# Designing a minibinder against cyclic pyranopterin monophosphate synthase

The target is bacterial cyclic pyranopterin monophosphate synthase.

Target sequence: MELSHVDENGAKMVDVGEKSATKRTAVARGEIKTKPETIILLTNKETPKGDVLNTARVAGIMAAKNTSSLIPMCHNVPLDNVKIEFEIGRDKVVVTATAVATYKTGVEMEALVAVSVASLTIYDMLKAVDKSMVIGEICLLKKEGGKSGIYERV

Starting design: GKLKANAKIAALAIFLIARLLAGGAIESFLKAKDRFIRIFEDAADREEDPVRRERYRKAAEALKQIKDDEPPKDPGKILEPLIELLN

In silico complex, binder last:
């Protein structure tokens, strides 16, 4: 295992001054497990706090663009696009974020942060009707554009 | 690209709109609507990229279509045209 953010003297940001900018894409996924009743309220737009999913989309996109403020070892990456999609299951919401940039480092952390904050926003807006929700299974699905080539989760 | 002050102000306006709508504060949103419109119009006037400039103008126009005496039935649709500004 190689820890690019750590050396013998402790944590260190990746030096990107010598790398060329390339197109970088990352896809992350997470889910919020809910009661089925919570999903019914969500799909009927009868939640107490307005449009949950579009609010979560705004929050996730803004968080991705501010990832360097949240994750100390991440560079400030100017993102070309962040797309957040939701899949509504019977007792869950699946959140998928795609981040794209032309930059010297990958954007997997931006995609993961987008999923995380969108999920927290869904939790916050629905917690009055379902305190039992579980945010989980946050992971990277796909990464393209770095020297490592393509990563895809099986 | 570098983030200009007008783009930061526009992003904060979108966040505030989202908070007002999420809190059910439709009347507060309607009372502040002209201020949000001006923010997007000012951002369009200062934006050098024609694609982003047109996005700001479309956002301002979308808010102008919301009548002050006829609140939208689906407040979440207010955010849909604004999300492009975040990208």
């Amino acid at each position: 295992m190689e820890l690019s953010h750590v050396d013998e003297n402790g944590a260190k940001m990746v030096d990107v001054g010598e790398k060329s900018a390339t197109k970088r894409t990352a896809v992350a996924r997470g889910e919020i497990k809910t009661k089925p009743e919570t999903i019914i309220l969500l799909t009927n737009k009868e939640t107490p706090k307005g449009d949950v999913l579009n609010t979560a989309r705004v929050a996730g996109i803004m968080a991705a663009k501010n990832t360097s403020s949240l994750i100390p070892m991440c560079h400030n990456v100017p993102l070309d696009n962040v797309k957040i999609e939701f899949e509504i299951g019977r007792d869950k919401v699946v959140v998928t974020a795609t981040a794209v940039a032309t930059y010297k480092t990958g954007v997997e952390m931006e995609a993961l942060v987008a999923v995380s904050v969108a999920s927290l926003t869904i939790y916050d807006m629905l917690k009055a009707v379902d305190k039992s929700m579980v945010i989980g299974e946050i992971c990277l699905l796909k990464k393209e554009g770095g020297k490592s080539g393509i990563y895809e989760r099986v | 690209g570098k983030l200009k002050a007008n783009a930061k102000i526009a992003a904060l306006a979108i966040f505030l709109i989202a908070r007002l709508l999420a809190g059910g504060a439709i009347e507060s949103f309607l009372k502040a609507k002209d201020r949000f419109i001006r923010i997007f119009e000012d951002a369009a006037d200062r934006e050098e990229d024609p694609v982003r400039r047109e996005r700001y103008r479309k956002a301002a126009e979308a808010l102008k279509q919301i009548k002050d005496d006829e609140p939208p039935k689906d407040p979440g649709k207010i955010l849909e045209p604004l999300i492009e500004l975040l990208n």

All structures and binding changes here are computed predictions, not measurements.

## Round 1

Problem: The starting design has no reliable pose, so its Asp74 (loop) and Leu79 (helix 4) have no known partners. Is predicted binding up, down or flat after D74A/L79I?

Solution: Down. The pose stays uncertain, leaving the loss unexplained. Both substitutions are dropped.

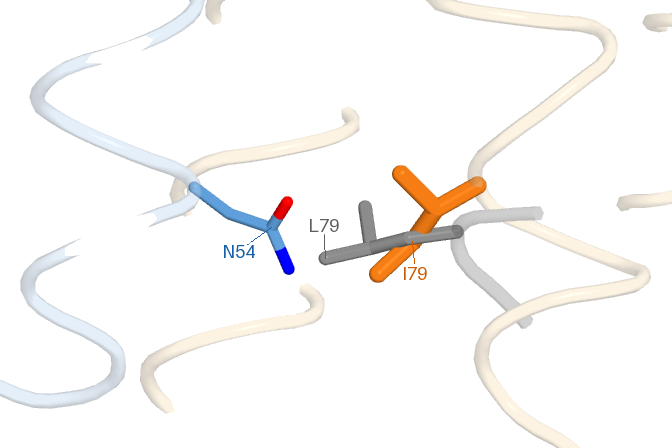
L79I near target Asn54, old binder overlaid on the new pose, with the old side chain gray, the new orange and target residues blue. The close-ups each come from a single predicted structure, whose polar contacts are dashed; the text goes by what most predictions agree on, which may be fewer bonds.

## Round 2

Problem: Binder Leu86, in helix 4, also lacks known partners. Evaluate L86F against the starting design.

Solution: It probably underperforms. No dependable pose emerges to show why, and leucine stays.

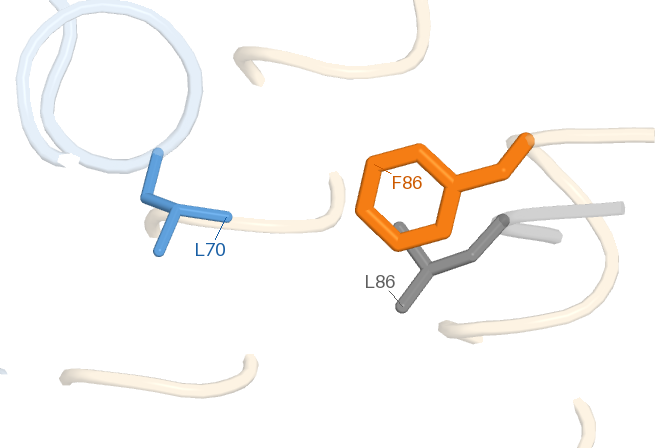
L86F near target Leu70, old binder overlaid on the new pose.

## Round 3

Problem: Binder Leu12, in helix 1, has no established contacts. Does L12Q improve predicted recognition?

Solution: Yes, greatly, and this becomes the working design. A credible pose appears, with Gln12 grazing target Met62. So light a contact hardly explains the gain; a polar side chain here may discourage competing orientations.

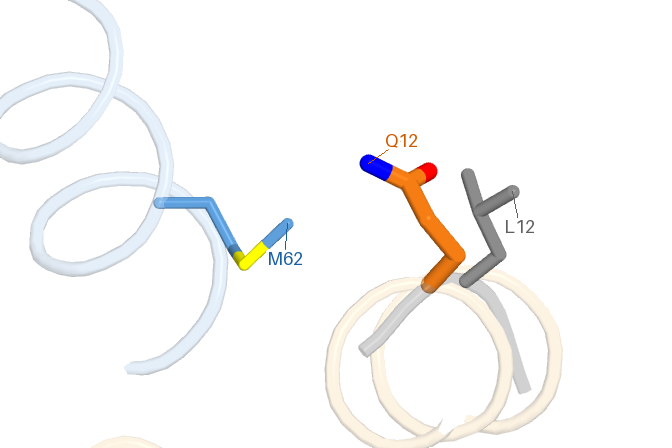
L12Q beside target Met62.

## Round 4

Problem: Binder Ala22, in helix 1, rests against target Met125. What is the predicted outcome of A22G?

Solution: A large reduction, so alanine stays. The pose becomes uncertain. Glycine removes a methyl group and loosens helices, which this particular design may be unable to afford.

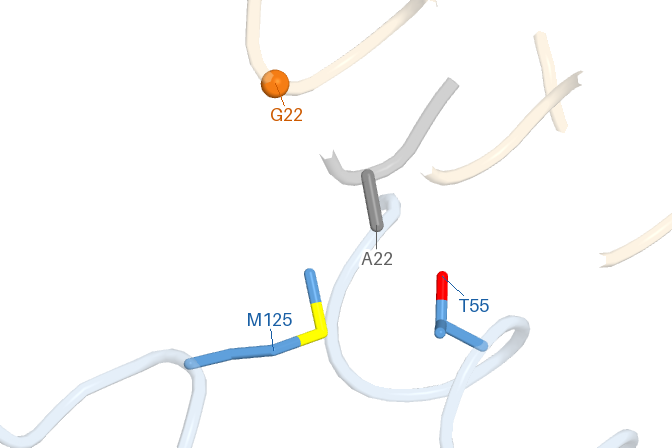
A22G near target Thr55 and Met125, overlaid on the earlier pose.

## Round 5

Problem: Binder Gly24, in a loop, has no lasting contact, while Leu79 leans on target Asn54. Estimate whether G24L/L79Y improves, impairs or maintains binding.

Solution: It likely impairs binding severely and is discarded. No clear pose remains, and the two effects cannot be separated.

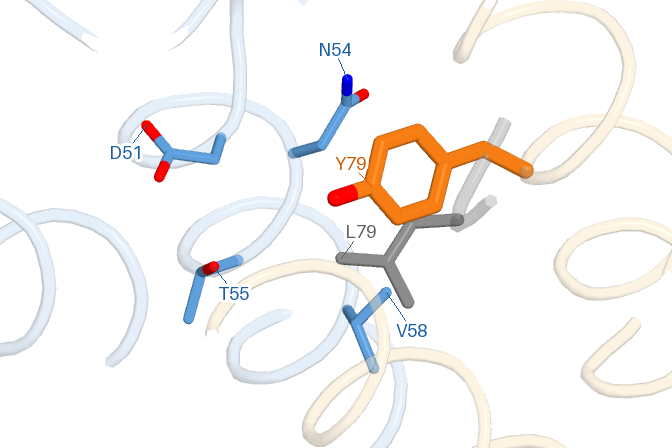
L79Y among target Asp51, Asn54, Thr55 and Val58.

## Round 6

Problem: Binder Phe15, in helix 1, lies against target Met62. Up, down or flat after F15A?

Solution: Predicted binding is far down, so phenylalanine stays. Ala15 still meets Met62, now joined by binder Leu86, while binder Asp74 approaches the like-charged target Asp51. A methyl group probably cannot replace a ring's broad contact with methionine.

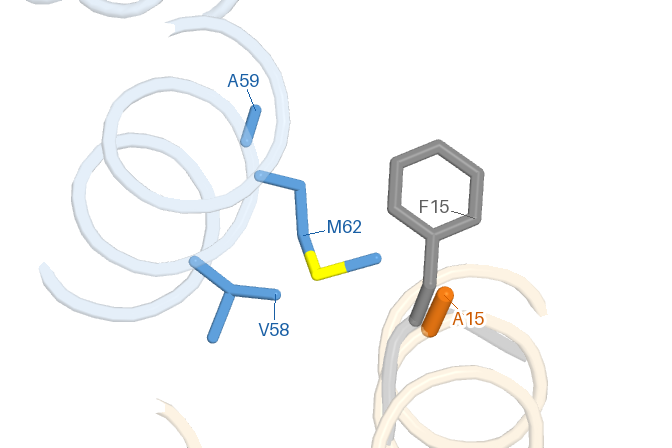
F15A beside target Val58, Ala59 and Met62.

## Round 7

Problem: Binder Gly24 makes no consistent target contact. Evaluate G24L alone against the working design.

Solution: It probably underperforms badly and is set aside. The pose is again unresolved. In this setting, the loop may need glycine's flexibility.

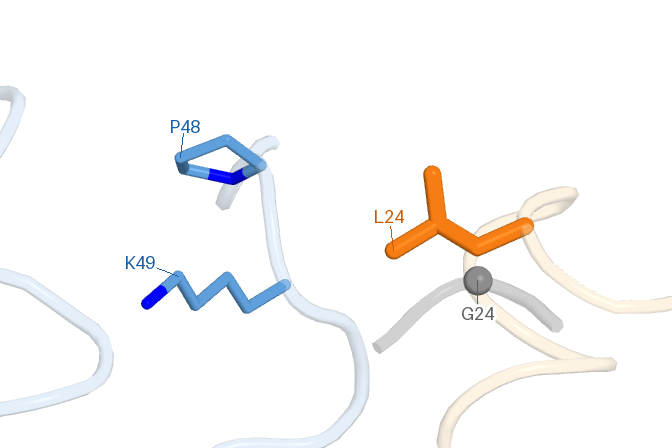
G24L near target Pro48 and Lys49.

## Round 8

Problem: Binder Ile83, in helix 4, nestles against target Asn54, Arg57 and Val58. Does I83L improve predicted recognition?

Solution: No, it worsens, and isoleucine stays. Leu83 keeps only the Arg57 contact. The side chains are equal in size, so branching near the backbone probably gives isoleucine the better fit.

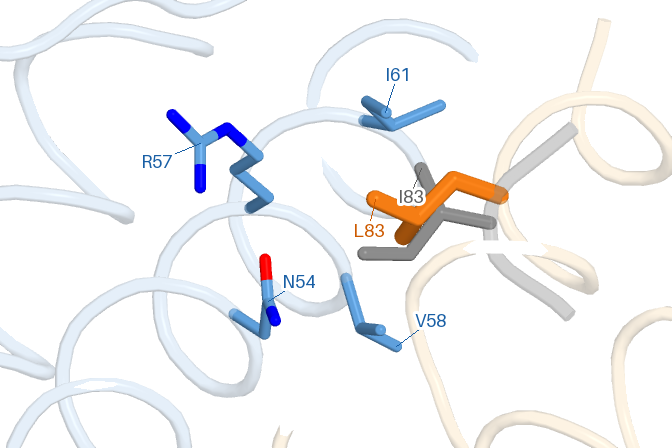
I83L among target Asn54, Arg57, Val58 and Ile61.

## Round 9

Problem: Binder Ala22 touches target Met125. What is the predicted outcome of A22Y?

Solution: A large reduction, and no convincing pose. Tyrosine is probably too bulky for this spot, so alanine remains.

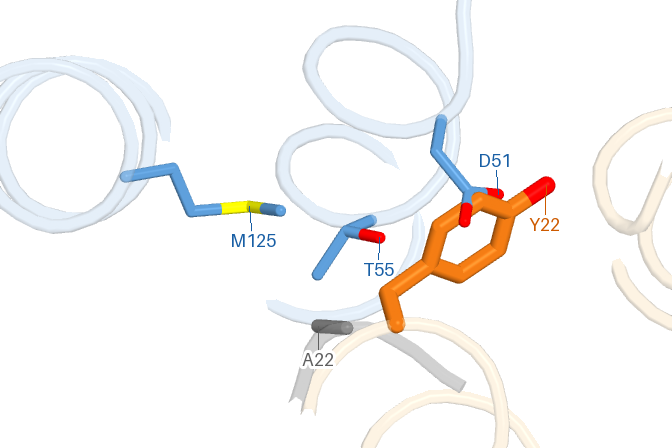
A22Y near target Asp51, Thr55 and Met125, overlaid on the earlier pose.

## Round 10

Problem: Binder Phe15 contacts target Met62. Estimate the effect of F15D on binding.

Solution: It likely impairs binding and is dropped. Asp15 still reaches Met62 but, like alanine, probably covers it less well than the ring. The contacts do not explain why aspartate costs less than alanine.

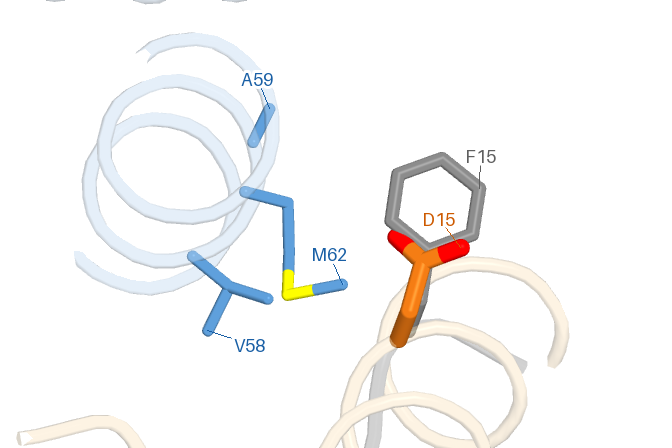
F15D beside target Val58, Ala59 and Met62.

## Round 11

Problem: Binder Ala11, in helix 1, also sits against target Met62. Up, down or flat after A11E?

Solution: Predicted binding is up, and A11E joins the working design. Glu11 keeps the Met62 contact and forms a salt bridge with target Lys65, while binder Leu86 gains contact with Met62. Glutamate seems long enough to line the nonpolar patch and reach the charge beyond.

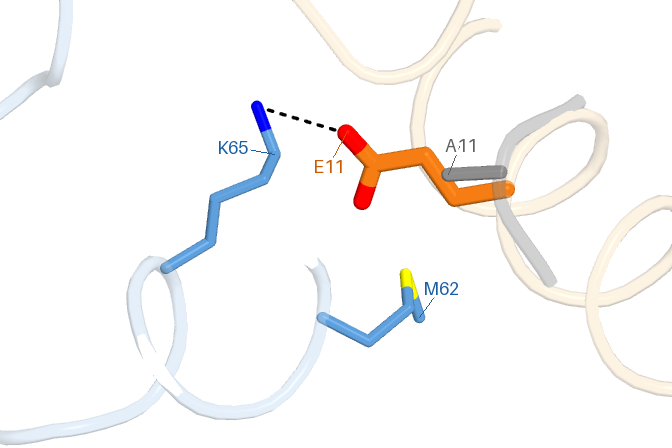
A11E with target Met62 and Lys65.

## Round 12

Problem: Binder Gln12 brushes target Met62. Binder Ala22 now fits against target Thr55 and Met125 and shares a backbone hydrogen bond with Gly50. Evaluate Q12L/A22H against the working design.

Solution: It probably underperforms by a wide margin, and neither substitution is kept. Leu12 has no stable contact. His22 meets target Lys49 and Met125 but loses Thr55 and the hydrogen bond. Crowding at 22 or undoing L12Q could each be responsible.

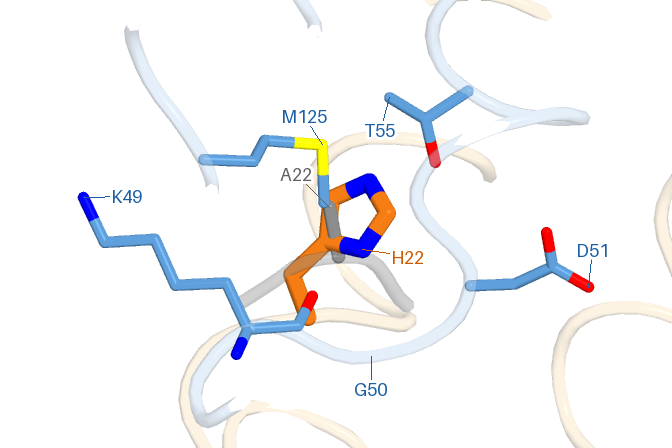
A22H among target Lys49, Gly50, Thr55 and Met125.

## Round 13

Problem: Binder Ala22 contacts target Gly50, Thr55 and Met125. With Glu11 present, does A22G improve predicted recognition?

Solution: No, it is essentially unaffected, and alanine stays. Gly22 only skims those residues and target Lys49. Unlike in round 4, the Glu11 salt bridge may steady the pose enough to tolerate glycine.

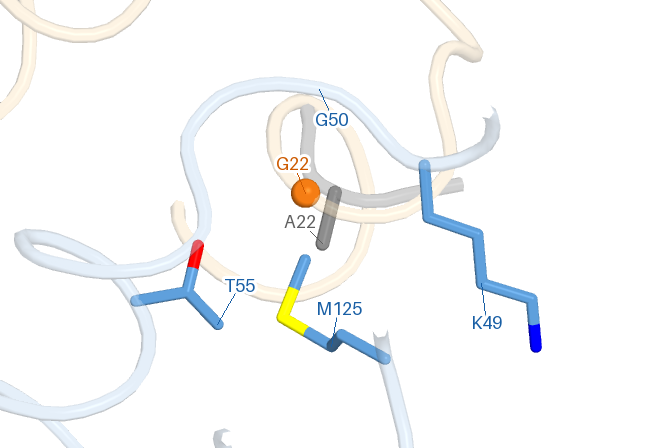
A22G near target Lys49, Gly50, Thr55 and Met125.

## Round 14

Problem: Binder Ser28, in helix 2, has no persistent target contact. What is the predicted outcome of S28A?

Solution: No meaningful shift, so serine stays. Ala28 makes no lasting contact either, suggesting this position lies outside the interface.

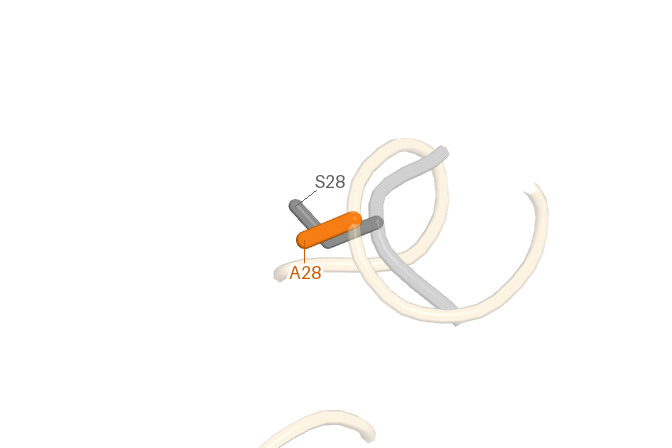
S28A, with no target residue close enough to draw.

## Round 15

Problem: Binder Leu86 covers target Val58, Ile61 and Met62, and its backbone hydrogen-bonds to Lys65. Estimate the effect of L86V on binding.

Solution: It likely impairs binding, so leucine stays. Val86 keeps the other contacts but loses target Val58, as does binder Ile83. Valine is probably too short to span the patch.

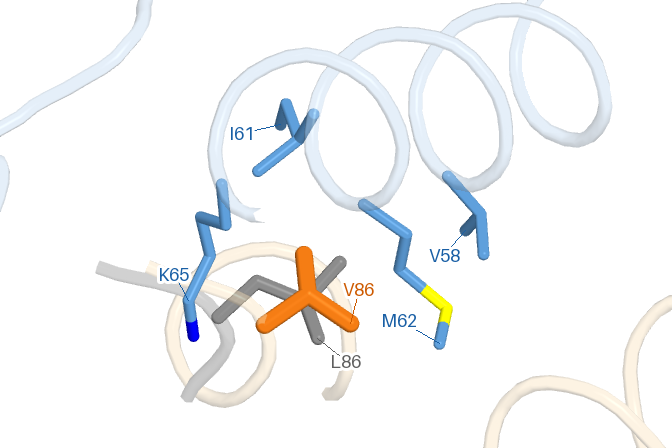
L86V among target Val58, Ile61, Met62 and Lys65.

## Round 16

Problem: The backbone of binder Gly76, in helix 4, hydrogen-bonds to target Asn54. Up, down or flat after G76F?

Solution: Flat, by prediction, and glycine stays. Phe76 trades that bond for packing against target Lys45, Gly50 and Asp51. Binder Leu79 gains target Thr55, while binder Ile83 loses Val58. Gains and losses seem to cancel.

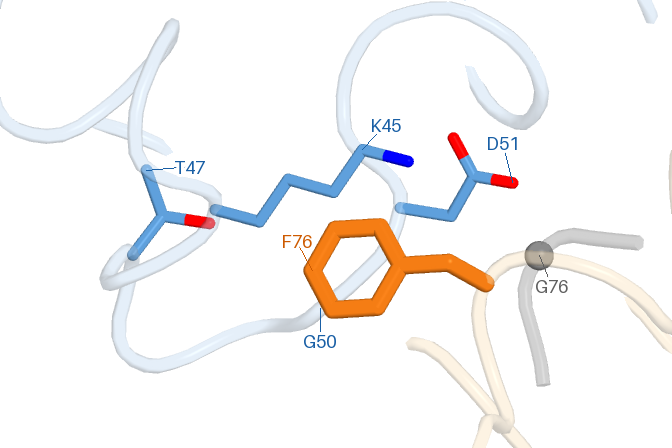
G76F near target Lys45, Thr47, Gly50 and Asp51.

## Round 17

Problem: Binder Leu21, in helix 1, just reaches target Gly50. Evaluate L21I against the working design.

Solution: It probably matches it, and leucine stays. Ile21 grazes target Gly50 and Asp51, while binder Ile83 slips off target Val58. Position 21 seems too peripheral for this swap to matter.

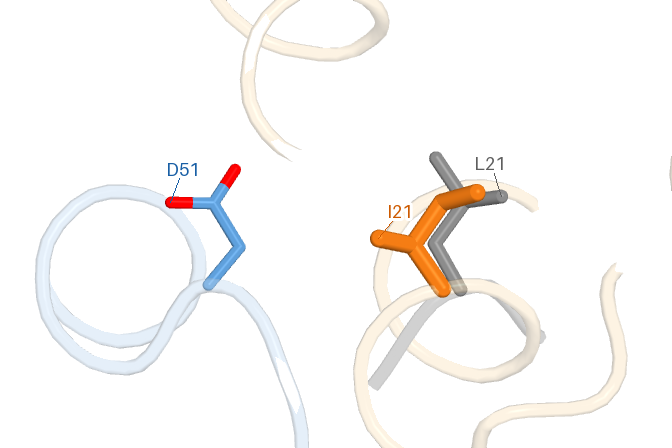
L21I near target Asp51.

## Round 18

Problem: Neither binder Gly24 nor Pro75, in helix 4, holds a target contact. Does G24L/P75Q improve predicted recognition?

Solution: Yes, greatly, and both enter the working design. Leu24 lies along target Lys49. Gln75 settles against target Gly50 and Asp51, hydrogen-bonding to the Asp51 backbone. The binder's Gly76 backbone also bonds to Asp51, though its Ile14 loses target Val58.

Gripping this target loop from both positions plausibly explains the gain, and glutamine offers hydrogen-bond donors that proline lacks. Neither substitution earns sole credit: P75Q is untested alone, and G24L alone fares badly before Glu11 is present.

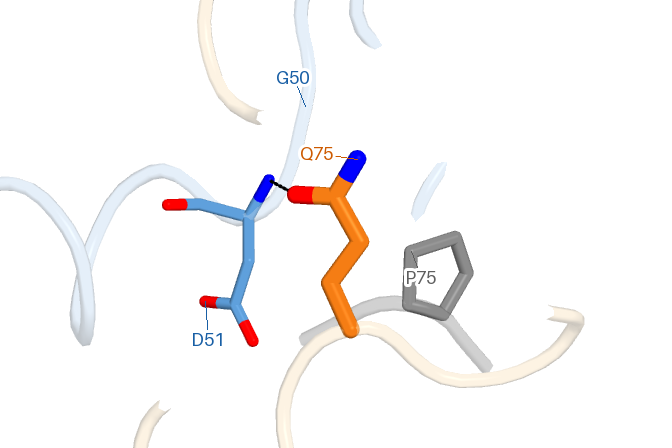
P75Q against target Gly50 and Asp51.

## The resulting design

The best design carries A11E/L12Q/G24L/P75Q. It has a confidently modelled interface and is predicted to bind far better than the start.

Final sequence: GKLKANAKIAEQAIFLIARLLAGLAIESFLKAKDRFIRIFEDAADREEDPVRRERYRKAAEALKQIKDDEPPKDQGKILEPLIELLN

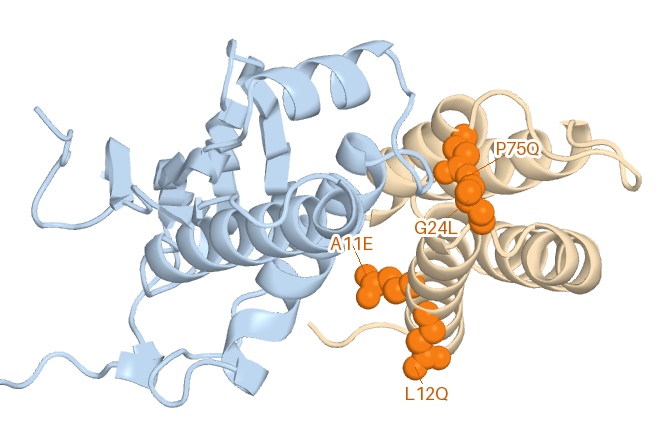
The whole complex, with the target pale blue, the binder pale orange and side chains that differ from the start as orange spheres.

## What this target wants

The predictions favor nonpolar cover for the target helix bearing Val58, Ile61 and Met62. The binder supplies an aromatic ring at 15, isoleucine at 83 and leucine at 86, supported by Ala18 on target Val58 and Leu79 on target Asn54. At the edge, they favor glutamate at 11 to pair with target Lys65, and glutamine over leucine at 12.

Near target Thr55 and Met125, binder position 22 does best small, with alanine safer than glycine. The target loop from Lys49 to Asp51 suits binder Leu24 and Gln75 in combination. Binder Asn87 adds contact with target Asn81 and a hydrogen bond to the Val82 backbone, while binder Asp74 remains near target Asp51, a possible repulsion.

The predictions disfavor bulk at 22, small replacements for Phe15, reshaping Ile83 or Leu86, and introducing Leu24 without its accompanying substitutions.